The target is a transcriptional repressor from Verrucomicrobiota.

Target sequence: MNCSSPSKKLDYALAVLKERGHRLTSPRRAILELMAEESRPLAAEDIRKQVERQNPCDLATVYRNMDTCLDAGIVQKCMLENGKILFELVGEHDHHHHIICRKCERTERINLCLADEMEEIATSLGFTEVDHVMELYGVCGDCRKAS

Starting antibody Fv, numbered sequentially along each chain: VH: EVQLVESGGGLIQPGGSLRLSCVVSGFTISDYAVSWIRQAPGKGLEWVSVIFSDGDTDYADSVKGRFTISRDSSQNTLYLQMNSLRAEDTAVYYCARQSSALDAWGQGTLVTVSS VL: DIQMTQSPSPLSASVGDRVTITCQASQDIYNELNWYQQKPGKAPKLLIHDASTLQAGVPSRFSGSGSGTDFTFTISSLQPEDIATYYCQQDLNTPWTFGGGTKVEIK

The predicted pose of the binder on its target:
Amino acid sequence: MNCSSPSKKLDYALAVLKERGHRLTSPRRAILELMAEESRPLAAEDIRKQVERQNPCDLATVYRNMDTCLDAGIVQKCMLENGKILFELVGEHDHHHHIICRKCERTERINLCLADEMEEIATSLGFTEVDHVMELYGVCGDCRKAS
Amino acid sequence: EVQLVESGGGLIQPGGSLRLSCVVSGFTISDYAVSWIRQAPGKGLEWVSVIFSDGDTDYADSVKGRFTISRDSSQNTLYLQMNSLRAEDTAVYYCARQSSALDAWGQGTLVTVSS
Amino acid sequence: DIQMTQSPSPLSASVGDRVTITCQASQDIYNELNWYQQKPGKAPKLLIHDASTLQAGVPSRFSGSGSGTDFTFTISSLQPEDIATYYCQQDLNTPWTFGGGTKVEIK
């Protein structure tokens, strides 16, 4: 069971894009560095805002990079209950689950790497091309104290 | 088996034009970055041009405006159109595929620019 | 543009010697540094990518290390078949650039 460290996720993401023949520009590297260091999914506007401090970066640039990374399998989407889209960098063999506060939308990654076992069970039942969707919703400690 | 085979080299006068071809097999050309690298006789390696998987291109300053890289995905072939050739363009021209680095090379084709 | 300065050039050594070649980049290139071997009349061959990762099928006597601006290529015990010219190359930013090469000879 292995959850990727930030530096390993970055190295993996860069290697995948390079092997797929993509140009590794300064804005693209900056986006991936930011996402590798973050413990939570980010909205495209938050990515743009933080990257723009070092590199020219508009929202269209962020979305084009997210599309490329989604196609390469190194980024995945996380959808909030209200339909807002967040993006996060995934490593090789990463299985991503989140807990989302219903009141303030605080989002935390669940450090639990059980997807391999679930996929083995599905395979033993004769299934292939297995995917899963799991998000948890609850009330965070800060919101609980305020109520 | 990954293979790259260059052709189209030869002797040309300064100011002339040549088109190099590189036929690839064992991989789809549009899935990788593919480059031209040259080596003048007795000299080191010089990167010339690249075409990335999305079709973006770039060139060494010494050839910008004179050389054009292109590909034909249906024929799995890379091209280098060389115009306004100069004596300093004399070299063996290699095509090479990039994966983690330039991991597959052709055997090269010689271009000689001489009056 | 990123300049790559390679040394020594040339180099003579005896069979069995440890051979060390260095490569210095004019700016930080992280680990985006590759090493190639070229024998006379042949195309270059990739030995090491990303500073230290050995290409499949390459003998373990070859190794690479370094990051940032200073990189080292080592042949732990020189063999007669290792007579070649060795090039470092950065692939961080275009124009991708090679070092000037190190011709290794047996003496």

All structures and outcomes here are computed predictions, and none has been checked by experiment.

What happens when heavy-chain F52→L and D56→K are combined with light-chain Y30→E?

Prediction: The candidate is predicted to bind far worse, so the starting antibody remains the working design. Heavy-chain F52 rests against H22 and R23 in a target loop, and heavy-chain D56 forms a salt bridge with that arginine, while light-chain Y30 has no consistent partner. The candidate cannot be placed reliably on the target. Losing the ring and bringing a positive charge near target R23 are plausible causes, but their effects cannot be separated.

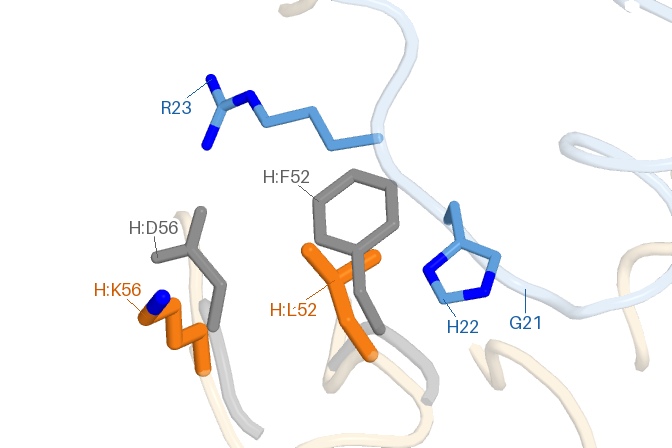
Heavy-chain F52→L and D56→K are overlaid on the earlier pose beside target G21, H22 and R23, with old side chains gray, new ones orange and target residues blue. These views use one predicted model apiece and draw its polar contacts as dashes; a bond that most other predictions lack is treated as absent in the text.

How does light-chain L92→W fare?

Prediction: It is predicted to be harmless but no better, and is not kept. The CDR-L3 leucine only grazes target R29, whereas tryptophan lies against it and hydrogen-bonds to it through the backbone. Light-chain Y30 also gains contact with target D11 and L14. Extra contacts alone evidently need not raise predicted affinity.

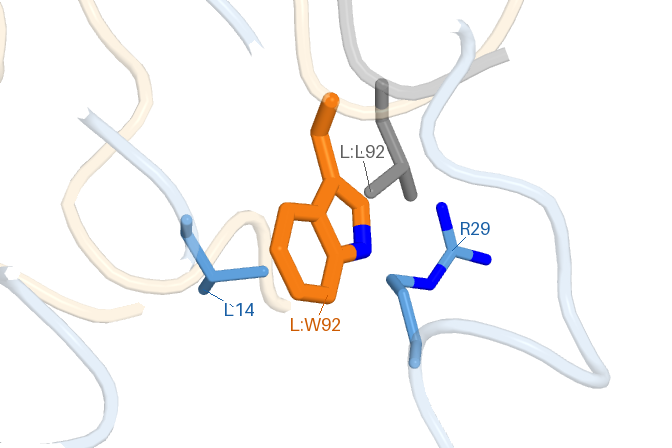
Light-chain L92→W is shown with target L14 and R29.

What follows from heavy-chain S100→R together with light-chain Y30→W and E32→Q?

Prediction: Predicted affinity increases, and this candidate becomes the working design. In CDR-H3, arginine keeps the serine's backbone hydrogen bond to target K18, adds packing against target A15 and E19, and forms a salt bridge with that glutamate. In CDR-L1, tryptophan covers the target's helical residues L10, L14, R29 and E33, where tyrosine had no lasting contact. Glutamine trades a salt bridge with target K18 for a hydrogen bond and leans on target L14. Light-chain L92 and N93 also engage target R29. Charge pairing and burial of the target's leucines probably contribute, though no single substitution can be credited.

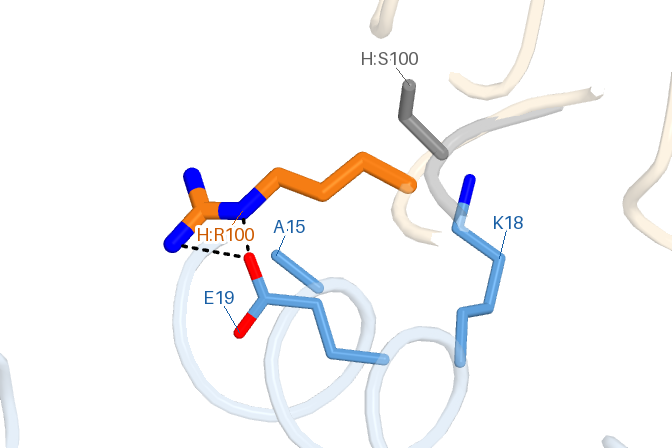
Heavy-chain S100→R appears beside target A15, K18 and E19.

What do heavy-chain D31→N and light-chain L92→V do?

Prediction: The pair is predicted to impair binding and is dropped. Heavy-chain position 31 in CDR-H1 skims target E19, R20 and G21 with either side chain. The shorter valine only brushes target L24 and R29, losing the leucine's packing against the latter, and light-chain Q32 comes away from target L14. Looser packing may be responsible, although the lost negative charge could also matter.

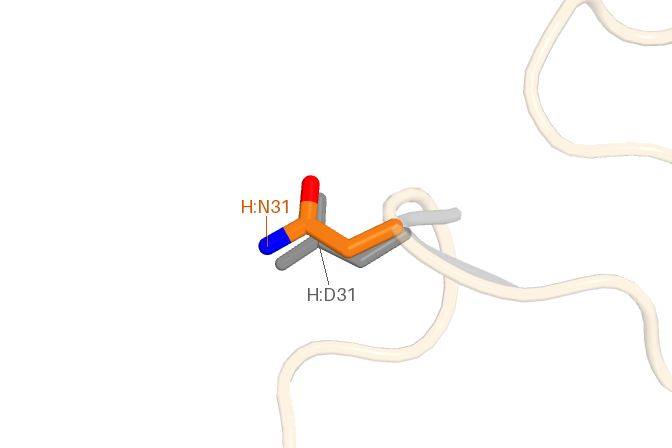
Heavy-chain D31→N is shown with no target residue near enough to draw.

What is the effect of heavy-chain D56→E?

Prediction: Predicted affinity is essentially unchanged, and aspartate stays. The longer glutamate gives up the CDR-H2 salt bridge with target R23 and retains only a glancing contact. This bridge seems dispensable, perhaps because heavy-chain D58 also pairs with that arginine.

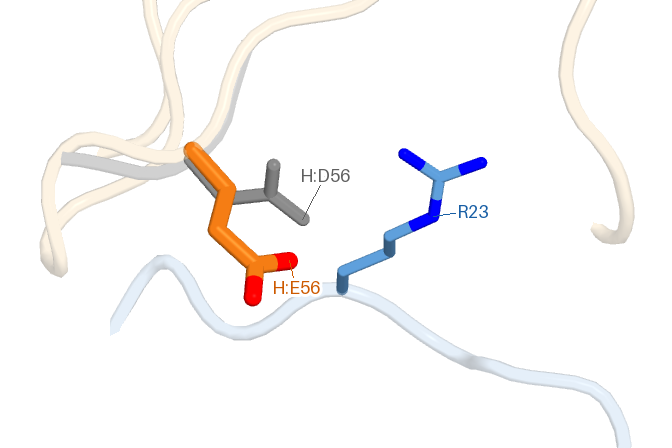
Heavy-chain D56→E is drawn with target R23.

How does the design respond to heavy-chain Y32→H?

Prediction: The substitution is predicted to be helpful and joins the working design. Both tyrosine and histidine at this CDR-H1 position sit at the fringe of target E19 and G21, so the contacts do not explain the gain.

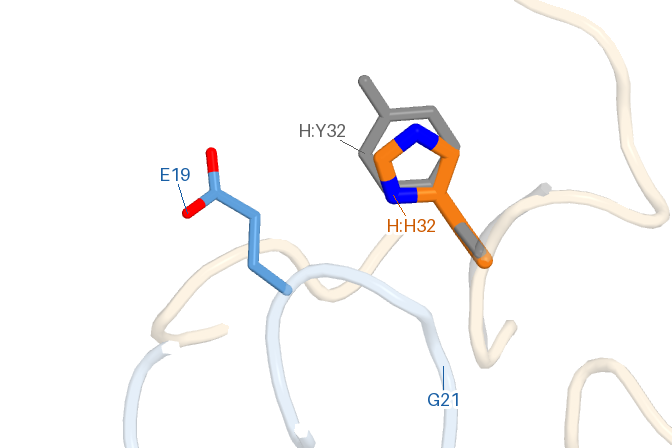
Heavy-chain Y32→H is shown near target E19 and G21.

What comes of pairing heavy-chain R100→L with light-chain D91→T?

Prediction: Predicted affinity decreases sharply, and neither is kept. Leucine still lies along the target helix and keeps the backbone hydrogen bond to target K18, but cannot form a salt bridge with target E19. In CDR-L3, threonine loses the aspartate's salt bridge and packing with target K18. Light-chain W30 and Q32 also lose their packing against target E33 and L14, respectively. Removing charged partners of this helix is the likely cost, with each substitution's share unknown.

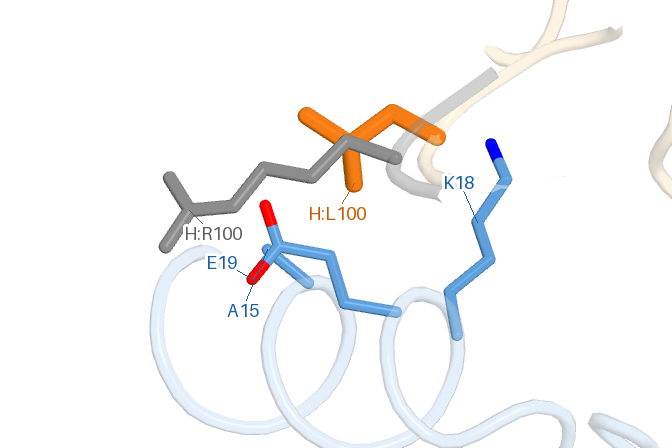
Heavy-chain R100→L appears with target A15, K18 and E19.

What does light-chain D91→Y do on its own?

Prediction: It is predicted to be very harmful, so aspartate is retained. Aspartate nestles against target K18 and pairs with its charge, whereas the tyrosine candidate has no dependable modelled placement. This isolates light-chain position 91 as important, probably because the lysine needs a compact acidic partner there, though lost charge and added bulk cannot be told apart.

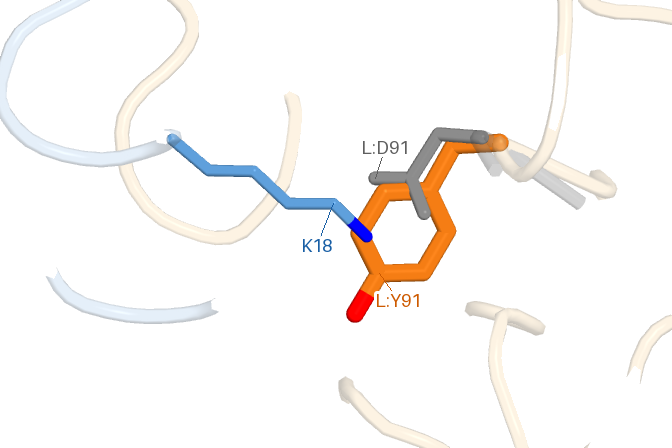
Light-chain D91→Y is drawn with target K18.

How do heavy-chain F52→R and S53→A perform alongside light-chain N93→R?

Prediction: Together they are predicted to impair binding severely and are discarded. The antibody shifts on the target. Heavy-chain R52 contacts target G21 instead of covering target H22 and R23, and brings its positive charge close to that arginine. Alanine lacks the serine hydroxyl that bonded to the backbone of target R20 and G21, and light-chain R93 loses the asparagine's hydrogen bond to target R29. New contacts form with target E19, R20 and L24, but the salt bridges of heavy-chain D56 and R100 disappear. Repulsion from the target's arginines is a reasonable explanation.

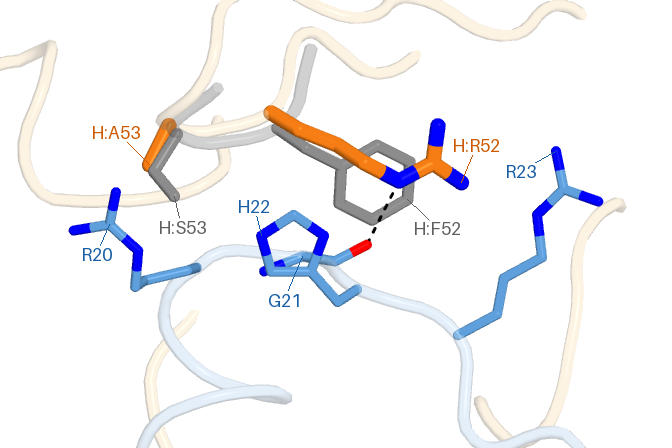
Heavy-chain F52→R and S53→A are shown with target R20, G21, H22 and R23, the old binder overlaid on the new pose.

What results from heavy-chain D58→E?

Prediction: This candidate is predicted to bind worse and is set aside. Glutamate preserves the packing and salt bridge between this CDR-H2 position and target R23, but light-chain T94 loses its hydrogen bond to the same arginine. The extra length may disturb an arrangement shared by both chains.

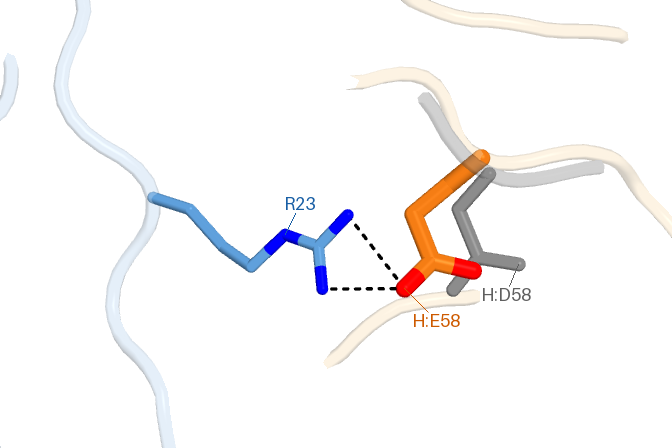
Heavy-chain D58→E appears beside target R23.

What happens with heavy-chain D58→N and S99→V plus light-chain D91→A?

Prediction: A large decrease in predicted affinity leaves the working design unchanged. The heavy-chain and light-chain aspartates form salt bridges with target R23 and K18, respectively, and heavy-chain S99 bonds backbone to backbone with target E19. The candidate's position is too uncertain to assign new contacts. Neutralizing the acids probably hurts, in line with the other substitutions at those sites, while the valine's role is unresolved.

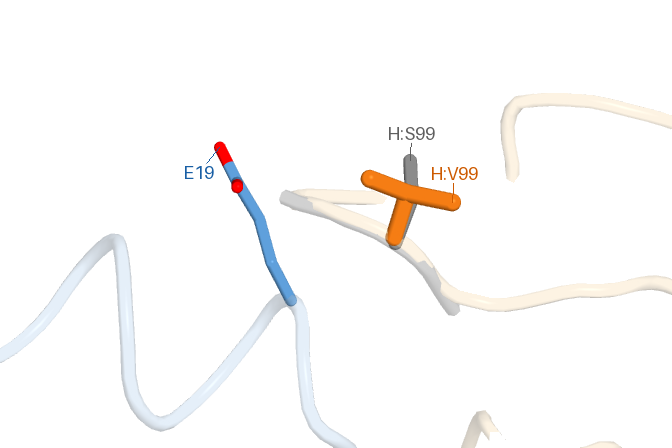
Heavy-chain S99→V is shown with target E19.

And what does heavy-chain D58→N do alone?

Prediction: It is predicted to be harmful and is not adopted. Asparagine is about the size of aspartate but uncharged, and it loses the salt bridge and close packing with target R23. Light-chain W30 also parts from target E33. Taken with the glutamate result, this suggests that both charge and length matter here. The drop is smaller than the preceding candidate's, implying that the other substitutions there added to the damage.

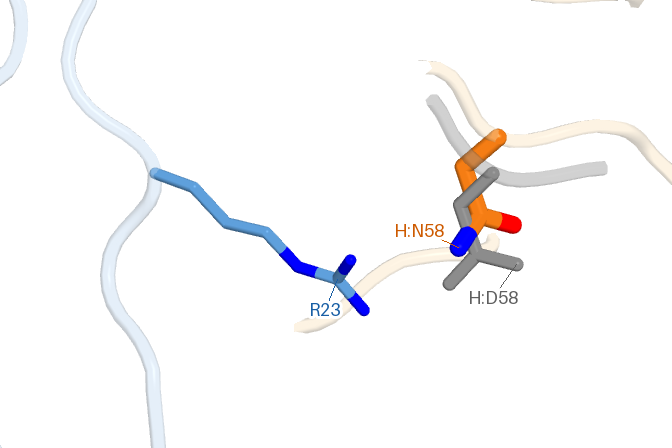
Heavy-chain D58→N is drawn next to target R23.

How does a candidate with heavy-chain A33→H, F52→H and Q98→Y compare?

Prediction: It is predicted to bind much worse, and nothing carries forward. In the working design, heavy-chain A33 and Q98 lightly touch target G21 and K18, respectively, while heavy-chain F52 covers target H22 and R23. No trustworthy arrangement emerges for the candidate. Larger side chains may crowd the interface, and the more polar histidine may replace phenylalanine poorly.

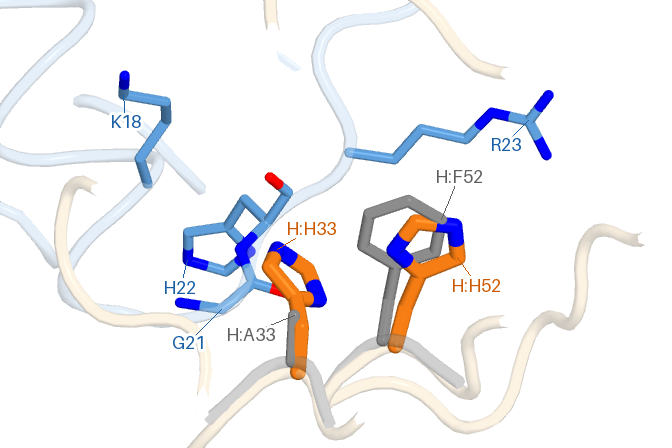
Heavy-chain F52→H and A33→H are overlaid on the earlier pose with target K18, G21, H22 and R23.

What is the outcome of heavy-chain S53→K with light-chain N93→D?

Prediction: The pair is predicted to improve binding, and both enter the working design. In CDR-H2, lysine gives up the serine's side-chain hydrogen bonds but keeps the backbone bond and packing with target G21. In CDR-L3, aspartate replaces a hydrogen bond to target R29 with a salt bridge and close packing, and the backbone of light-chain L92 gains a hydrogen bond to that arginine. The better charge match is a plausible source of the gain, although neither substitution is tried alone.

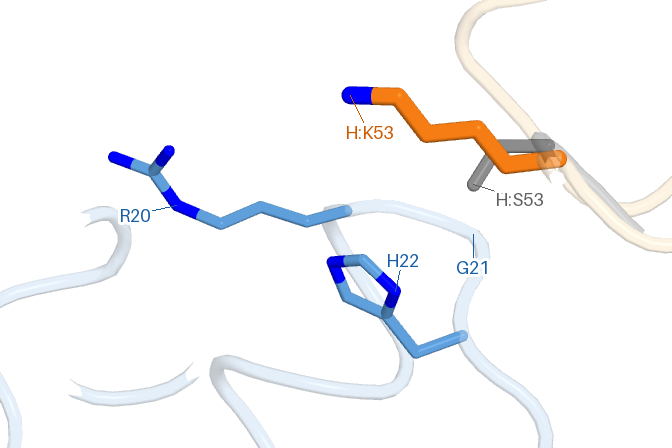
Heavy-chain S53→K appears with target R20, G21 and H22.

What do heavy-chain D31→S, F52→I and S99→G bring?

Prediction: This combination is predicted to be strongly harmful and is left behind. Beforehand, heavy-chain D31 is peripheral, heavy-chain F52 lies against target H22 and R23, and the backbone of heavy-chain S99 bonds to target E19. Afterwards, the binding geometry cannot be established. Isoleucine lacks a flat aromatic face and glycine may loosen CDR-H3, so either could contribute.

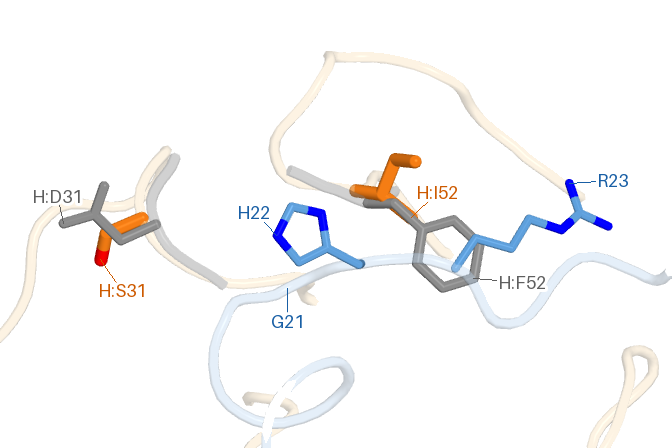
Heavy-chain F52→I and D31→S are superimposed on the earlier pose with target G21, H22 and R23.

How does light-chain W30→R affect the design?

Prediction: Predicted affinity holds about level, and tryptophan stays. Arginine keeps contact with target L10 but leaves target L14, R29 and E33, instead hydrogen-bonding to target S7 and forming a salt bridge with target D11. Light-chain L92 loses its backbone bond to target R29, and light-chain D93 its packing there. The new polar contacts appear to offset these losses.

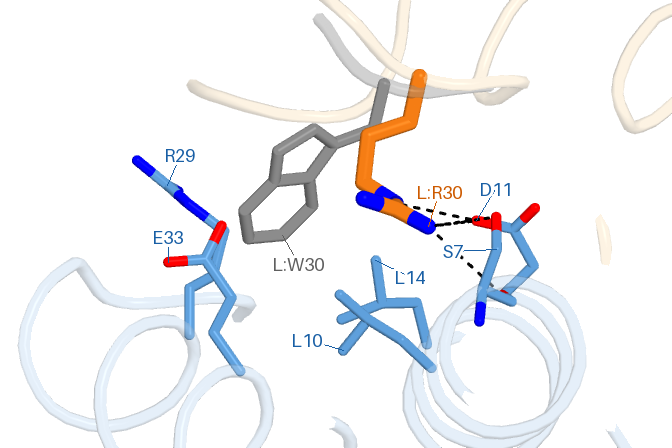
Light-chain W30→R is shown among target S7, L10, D11, L14, R29 and E33.

The best design overall carries heavy-chain Y32→H, S53→K and S100→R with light-chain Y30→W, E32→Q and N93→D. It is predicted to bind far better than the starting antibody, and its interface is modelled with confidence.

Final sequence: VH: EVQLVESGGGLIQPGGSLRLSCVVSGFTISDHAVSWIRQAPGKGLEWVSVIFKDGDTDYADSVKGRFTISRDSSQNTLYLQMNSLRAEDTAVYYCARQSRALDAWGQGTLVTVSS VL: DIQMTQSPSPLSASVGDRVTITCQASQDIWNQLNWYQQKPGKAPKLLIHDASTLQAGVPSRFSGSGSGTDFTFTISSLQPEDIATYYCQQDLDTPWTFGGGTKVEIK

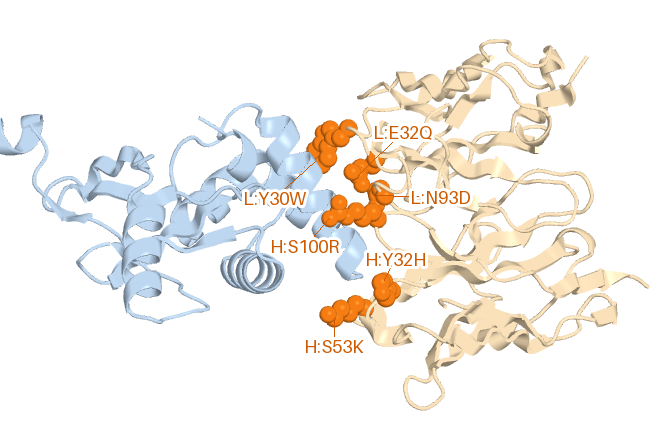
The whole final complex shows the target in pale blue and the binder in pale orange, with side chains that differ from the start as orange spheres.

The predictions favor a binder that meets the target's K18, R23 and R29 with short acidic side chains. The clearest cases are light-chain D91, which joins light-chain D50 and Q32 around target K18, and heavy-chain D58, which shares target R23 with light-chain T94. Light-chain D93 opposite target R29 and heavy-chain R100 opposite target E19 extend the charge matching, though their support comes from combined substitutions.

Along the target loop, the predictions favor keeping the aromatic heavy-chain F52, since every candidate replacing it fares far worse, always with other changes present. Heavy-chain positions 53 and 99 supply backbone hydrogen bonds, and histidine is preferred to tyrosine at heavy-chain position 32 for reasons that remain unclear. There is latitude for tryptophan or arginine at light-chain position 30, leucine or tryptophan at light-chain position 92, and either acid at heavy-chain position 56. The changes to avoid are replacing light-chain D91 with a neutral residue, lengthening or neutralizing heavy-chain D58, and probably placing positive charge beside target R23.